Q: The target is a DUF1492 domain-containing protein from Bacillota, possibly a single domain of it: MTKQELSQLYYLNREIEQLKNRITELECVATSTSSRITGMPHALGISDKVGKYAAEIADLKELLDLNLKKCFYELNRLNRYIESIDNSEMRMILSLRYINGLSWEQVAASISPYATEDSIRMRHNRYLREH

The starting binder is a nanobody, numbered sequentially along its chain: QVQLVESGGGLVQPGGSLRLSCVASGFIFSIYPMNWFRQAPGKEREFVAGVSIVGGTTYYADSVKGRFTVSRDDAKNTVYLQMNSLKPEDTGVYYCKRGGIGGGPGLWGQGTQVTVSS

The predicted pose of the binder on its target:
């Protein structure tokens, strides 16, 4: 598995959060528009806009669901890759970094009281180059 | 808003037990690894335990292996830390952290105090 594939996970996670935020924003706007329908009438234009918000929200929710499934697929693939690694310390390093989301400093501290951030990162980079 | 709220800390005697909870809101909990860290006064935060999203795989610092158990309940947006056989060196503020997928930045909670003292 490459650094490029790991970067894909990062961008996928960010896209998922952006979709969630966009859905929340539109739901807020749609609720405000529906409340104004009960006030001074802007009749046909307001009804059309509420329908457009509902359709966009549904489309974004479907896209969010697809991206969540892709995220779980990619994380399962990453987990299977790490489980296939013979060296148990390398499995731990990659799991803590890429599955548990620790910084390189935190990974080093978790592996050994004598491991340094630089030593762990160098071992990680060497492993990915050779495999 | 995006939040992590820890609870369950307190004062306990050596050898005692505590169960910490961290309730998450404002994000899709099920796609994030969740971690516990602790900080003793005058020291840096250190990793304690973490749980992944896939199969619930768990990870522990050597100093807590066999004594602490981390778990998650995605239906309740909650991660737990069961702490048994507590020692004075376990004293500190315990933080819940949402891990960053693919090496991204994490999100920290406010912390809950754990004090182990006779």
């Amino acid at each position: 598995m490459t650094k490029q594939e790991l970067s894909q996970l990062y961008y996928l996670n960010r896209e998922i959060e952006q979709l969630k935020n966009r859905i929340t924003e539109l739901e807020c706007v749609a609720t405000s528009t529906s409340s104004r329908i009960t006030g001074m009438p802007h009749a046909l234009g307001i009804s059309d806009k509420v329908g457009k918000y509902a359709a966009e929200i549904a489309d974004l929710k479907e896209l969010l669901d697809l991206n969540l499934k892709k995220c779980f697929y990619e994380l399962n693939r990453l987990n299977r890759y790490i489980e296939s690694i013979d060296n148990s310390e390398m499995r731990m390093i990659l799991s803590l970094r890429y599955i548990n989301g620790l910084s390189w400093e935190q990974v080093a501290a978790s592996i050994s009281p004598y491991a340094t951030e630089d030593s762990i990162r160098m071992r990680h980079n060497r492993y990915l180059r050779e495999h | 808003q995006v939040q992590l709220v820890e609870s369950g800390g307190g004062l306990v005697q050596p050898g005692g037990s505590l169960r910490l909870s961290c309730v998450a809101s404002g994000f899709i909990f099920s796609i994030y690894p969740m971690n516990w860290f602790r900080q003793a006064p005058g020291k840096e935060r250190e990793f304690v335990a973490g749980v992944s999203i896939v199969g619930g795989t768990t990870y522990y610092a050597d100093s807590v292996k066999g004594r602490f158990t981390v778990s998650r309940d995605d239906a309740k947006n909650t991660v737990y830390l069961q702490m048994n056989s507590l020692k004075p060196e376990d004293t500190g503020v315990y933080y819940c952290k949402r891990g960053g997928i693919g090496g991204g930045p994490g999100l920290w909670g406010q912390g809950t105090q754990v004090t182990v003292s006779s």

Where do they meet?

A: The binder's CDR1 and CDR2 lie against target helices bearing I16, L68, F72 and L75, with polar N13 and E17 alongside. Its P33, N35 and framework aromatics meet the target's stretch from L96 to Q106. All structures here, and all verdicts on whether binding rises, falls or holds, are computed rather than measured.

Q: Trial 1 combines I28L in CDR1 and V54M in CDR2. I28 rests on the target's K20, L64 and L68, and V54 on L75, N76 and N79. What happens?

A: The pair is predicted to stabilize the complex greatly, and this becomes the current lead. L28 only grazes the target's I16 and L68, while M54 lies on F72. The binder's I31 gains a backbone hydrogen bond to target N13 and I53 reaches C71, although Y32 and K97 each lose a hydrogen bond. The loops may settle better on the helices, but neither mutation can be credited alone.

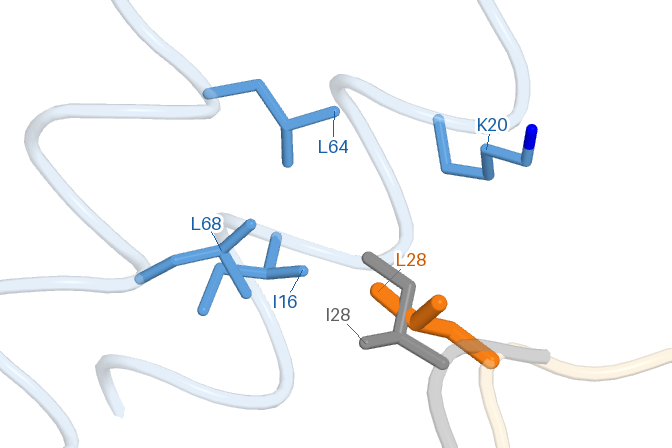
I28L beside target I16, K20, L64 and L68, with the old side chain gray, the new one orange and target residues blue. Only one of the repeated predictions is pictured each time, with dashes for its possible hydrogen bonds; only those that persist from model to model count as bonds in the text.

Q: Trial 2 is I53F in CDR2, where isoleucine sits against the target's L9, C71 and L75. How does a ring fare?

A: It is predicted to bind far worse. F53 keeps L9 and C71 but loses L75, and a regained hydrogen bond from binder K97 to target Q106 does not compensate. A rigid ring probably fits poorly between these helices.

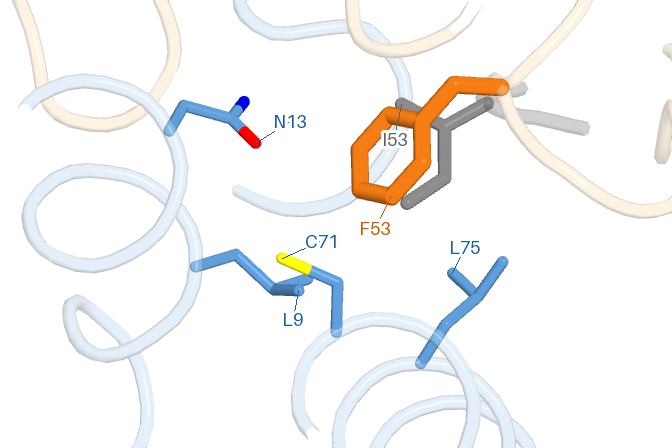
I53F with target L9, N13, C71 and L75.

Q: Trial 3 pairs T57F in CDR2 with G102F in CDR3. T57 brushes the target's N79, and G102 its R97.

A: Together they are predicted to destabilize the complex severely. Yet F57 packs against the target's L75 and N79, and F102 meets Y10 and hydrogen bonds through its backbone to R97. These added contacts do not explain the loss, and either mutation could be responsible.

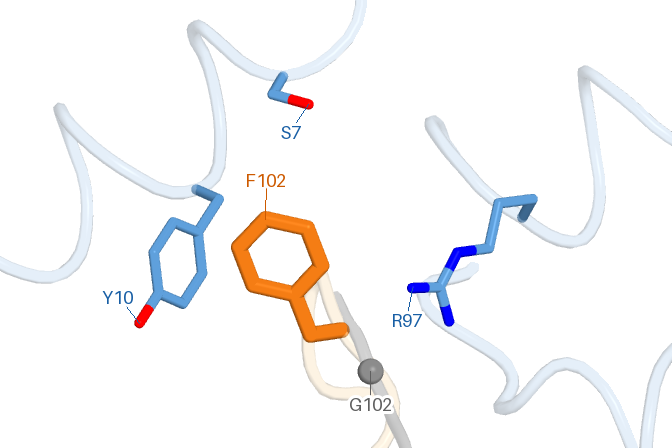
G102F with target S7, Y10 and R97.

Q: Trial 4 makes G102P alone, at that same glycine skimming target R97.

A: Predicted binding is much worse, and no reliable placement of the binder emerges. Proline restricts the backbone, so CDR3 may need a shape that glycine allows.

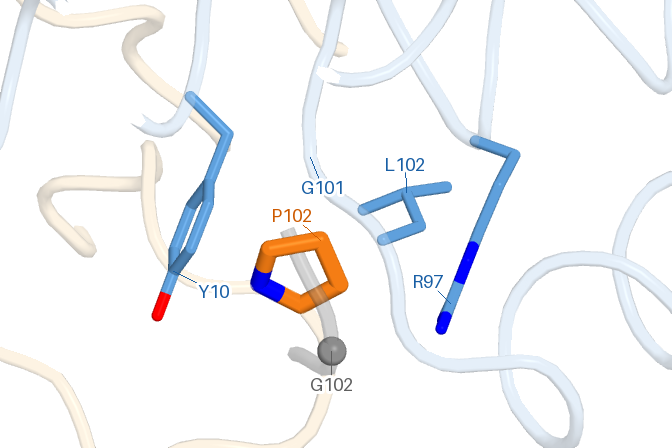
G102P with target Y10, R97, G101 and L102.

Q: Trial 5 brings P33W and G102R. P33, in CDR1, nestles against the target's I99 and N100, while G102 has only its light touch on R97.

A: This variant is also predicted to bind far worse, with a position too uncertain to read contacts from. Both mutations put large side chains where small residues stood, so crowding is plausible at either.

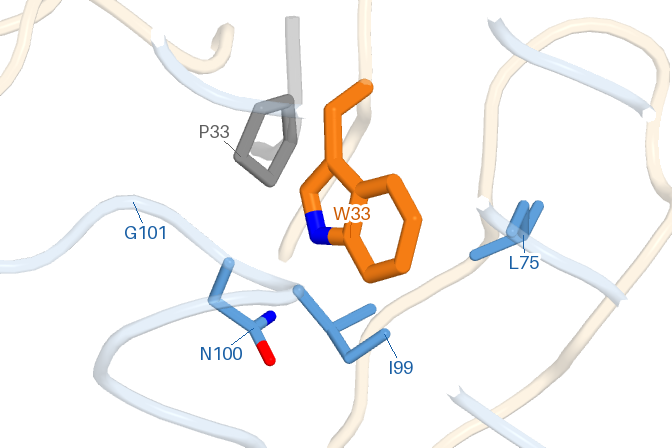
P33W with target L75, I99, N100 and G101.

Q: What about trial 6, P33E with I101L? P33 lies on the target's I99 and N100, and I101, in CDR3, on Y10.

A: The prediction is a strongly destabilized complex, with the binder docked differently. E33 finds no lasting contact, and L101 ends up on target L75. Replacing a compact, nonpolar ring with a charge beside I99 may be the cause, though the two effects are not separated.

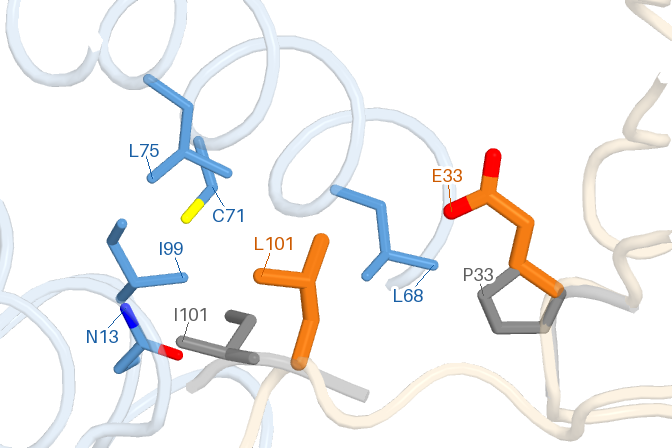
I101L and P33E, with the old binder laid onto the new pose, among target N13, L68, C71, L75 and I99.

Q: Trial 7 is I31L in CDR1. The isoleucine packs against the target's N13 and I16, and its backbone hydrogen bonds to N13.

A: Small as the change is, the binder is predicted to bind much worse. L31 keeps the hydrogen bond and I16, but trades packing on N13 for L68, while binder K97 regains its bond to target Q106. Isoleucine's branch near the backbone may suit this spot, though the contacts hardly account for so large a drop.

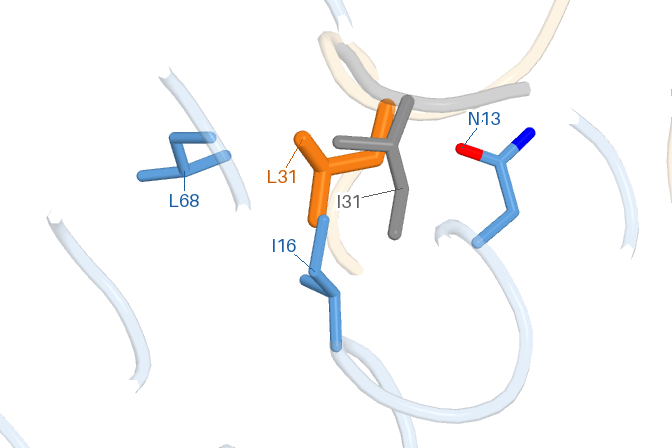
I31L with target N13, I16 and L68.

Q: Trial 8 is K97H, at the base of CDR3. In the current lead, the lysine makes only glancing contact with target Q106.

A: Histidine is predicted to stabilize the complex, giving a new current lead. H97 sits lightly against the target's G101, L102 and Q106. The binder's P105 gains a backbone hydrogen bond to Q106 and F47 reaches N100, while F37 loses Q106. The benefit may be indirect, with a shorter, mostly neutral side chain letting its neighbors settle.

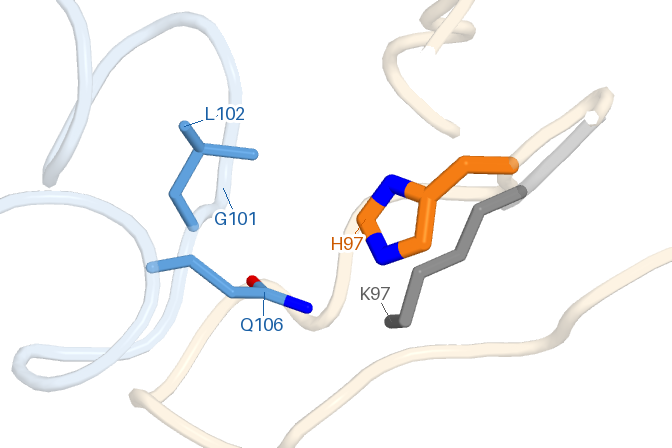
K97H with target G101, L102 and Q106.

Q: Trial 9 tries I53M. At this stage the isoleucine's firm contact is target C71.

A: Predicted binding is essentially unchanged, so I53 stays. M53 leans on the target's L9 instead, and binder I101 picks up N13. A flexible hydrophobic chain seems able to adapt where phenylalanine's ring could not.

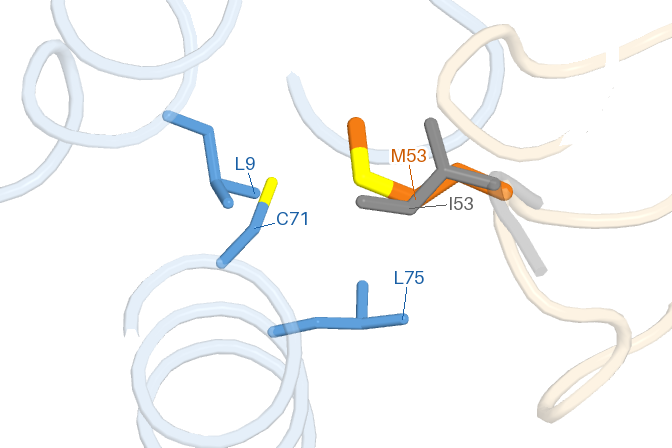
I53M with target L9, C71 and L75.

Q: Trial 10 combines Y59Q in CDR2 with I101L. Y59 covers the target's M92, S95 and L96, and I101 touches Y10.

A: This design is predicted to bind better, and both mutations join the current lead. Q59 keeps only M92, but L101 packs against the target's L9, Y10 and N13 and forms a backbone hydrogen bond to R97. Binder F37 also recovers Q106. Leucine's fit is a plausible source of the gain, though it is not isolated. Its presence here also casts more suspicion on P33E in trial 6.

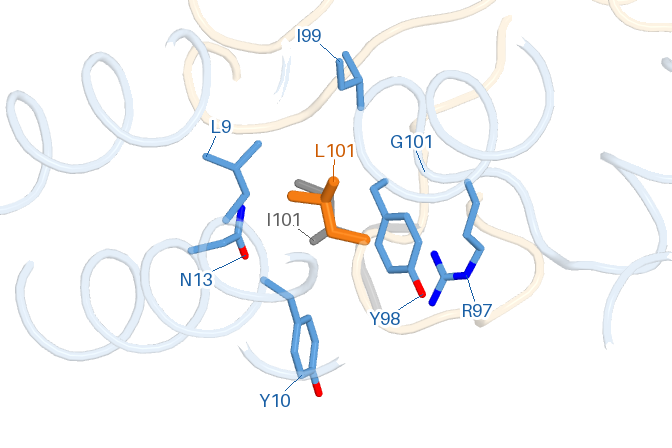
I101L with target L9, Y10, N13, R97, Y98, I99 and G101.

Q: Trial 11 changes two glycines, with G50N in CDR2 and G99P in CDR3. Both skim the target's N100, and G99 also skims its G101.

A: A large destabilization is predicted, and the binder has no dependable pose. There may be little room for side chains beside this target turn, or proline may distort CDR3. The pair cannot tell us which.

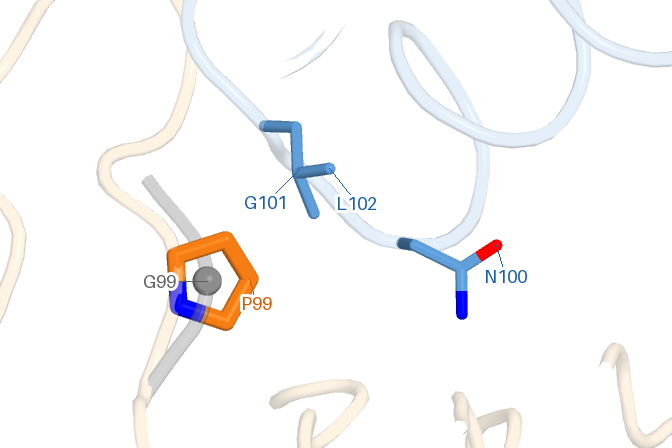
G99P, with the variant laid onto the earlier design's pose, beside target N100, G101 and L102.

Q: Trial 12 is G102L. The glycine now lightly touches the target's Y10 and R97.

A: Leucine is predicted to bind worse. It packs against the target's Y10 and Y11, but binder M54 loses C71. Every variant replacing G102 has fallen behind so far, which suggests that glycine's small size or backbone freedom matters more than extra contact.

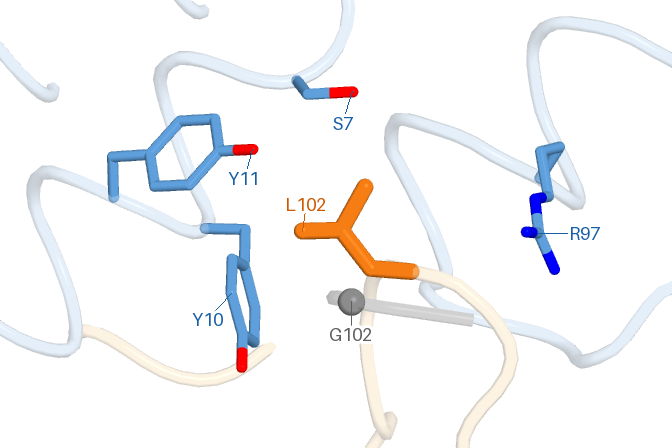
G102L with target S7, Y10, Y11 and R97.

Q: Trial 13 introduces S52M in CDR2 and L101M. S52 rests on target L75, and L101 has L9, Y10, N13 and its backbone bond to R97.

A: The complex is predicted to be much less stable. M52 adds the target's N79 and I99, but M101 retains only L9. The binder's I53 also loses L9, and M54 loses C71. Extra bulk at 52 could displace CDR2, or methionine could fill leucine's place poorly.

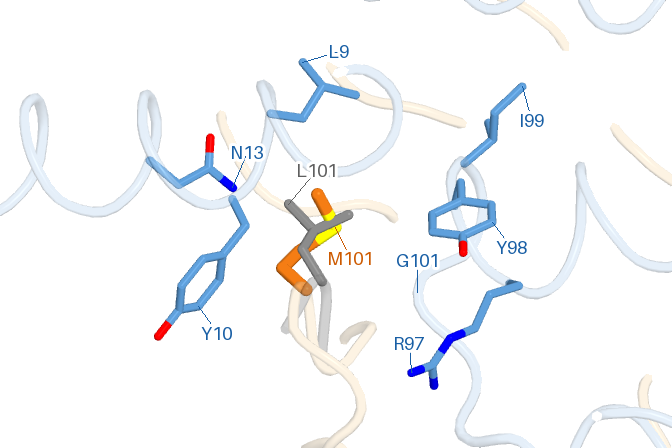
L101M with target L9, Y10, N13, R97, Y98, I99 and G101.

Q: Trial 14 is M54G with H97K. M54 spans the target's L68, C71 and F72, while H97 grazes G101, L102 and Q106.

A: These are predicted to destabilize the complex. G54 scarcely reaches F72, and K97 only brushes Q106. The binder's I53 shifts from C71 to F72, and P105 loses its hydrogen bond to Q106. Uncovering a hydrophobic patch probably costs something, but undoing the histidine from trial 8 could also explain the decline.

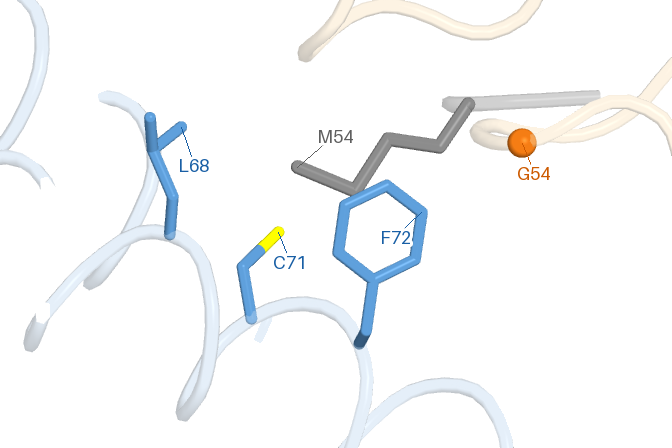
M54G with target L68, C71 and F72.

Q: Trial 15 makes P33H by itself, replacing the proline that lies on the target's I99 and N100.

A: Histidine is predicted to bind far worse. It keeps both contacts and even hydrogen bonds to the backbone of I99, but the binder's I53 loses L9 and M54 loses C71. As with tryptophan and glutamate, a larger residue here may disturb how the whole binder sits.

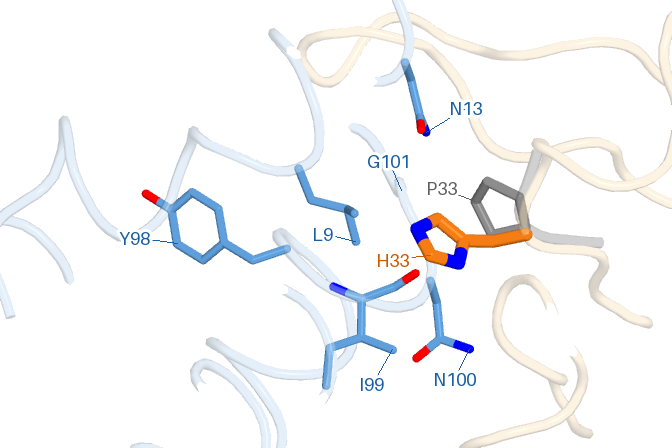
P33H with target L9, N13, Y98, I99, N100 and G101.

Q: Trial 16 is G103S in CDR3, where the glycine just reaches the target's R97 and S103.

A: It is predicted to leave stability about the same, and is not kept. The serine packs against target Y10, and binder L101 gains packing and a backbone hydrogen bond with target G101. A small side chain seems tolerated, but these contacts bring no clear benefit.

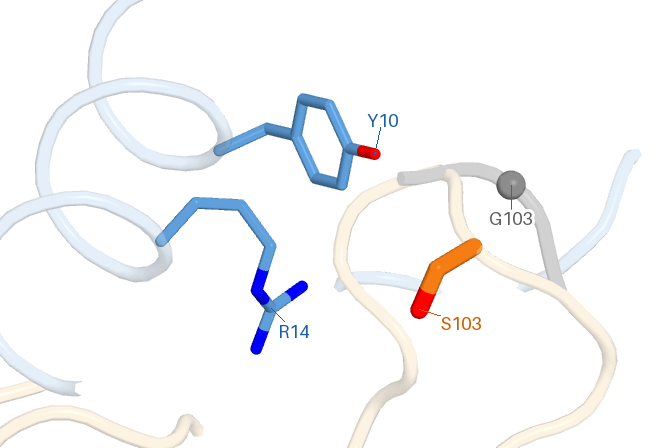
G103S, with the old binder laid onto the new pose, near target Y10 and R14.

Q: Which design comes out best overall?

A: The one from trial 10, carrying I28L, V54M, Y59Q, K97H and I101L. It is predicted to bind far better than the start, with a confidently modelled interface. Its sequence is: QVQLVESGGGLVQPGGSLRLSCVASGFLFSIYPMNWFRQAPGKEREFVAGVSIMGGTTQYADSVKGRFTVSRDDAKNTVYLQMNSLKPEDTGVYYCHRGGLGGGPGLWGQGTQVTVSS

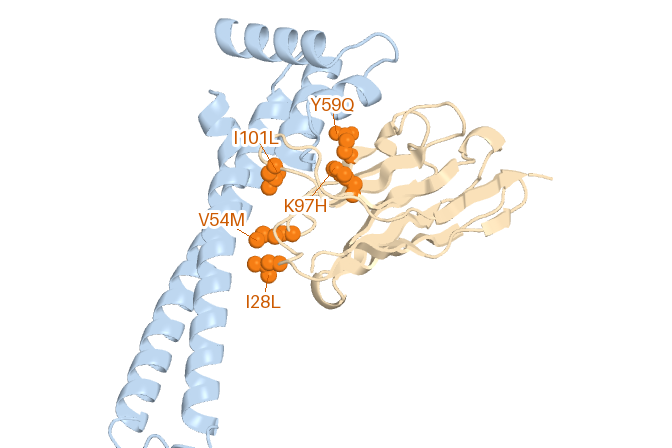
The whole final complex, with the target pale blue, the binder pale orange and side chains that differ from the start as orange spheres.

Q: What does this target want from a binder?

A: The predictions favor nonaromatic hydrophobic side chains against its helices: the binder's I31 on N13 and I16, isoleucine or methionine at 53 near L9 and C71, M54 across L68, C71 and F72, and L101 on L9, Y10 and N13. Support for M54 and L101 comes only from paired mutations.

Around the target's I99 to Q106, they favor compact P33 and histidine over lysine at 97. The binder's N35 hydrogen bonds to N100, framework F37 and F47 cover L102, and Y32 bonds to E17, though none of these was varied. CDR3 adds backbone hydrogen bonds to the target's R97, G101 and Q106.

The predictions argue against replacing the binder's P33 or G102, and against phenylalanine at 53 or leucine at 31. Enlarging G50, S52, T57 or G99 is suspect, although each was changed only within a pair. Extra contacts often accompany worse predicted binding here, especially when the CDR2 residues lose their hold on the helices.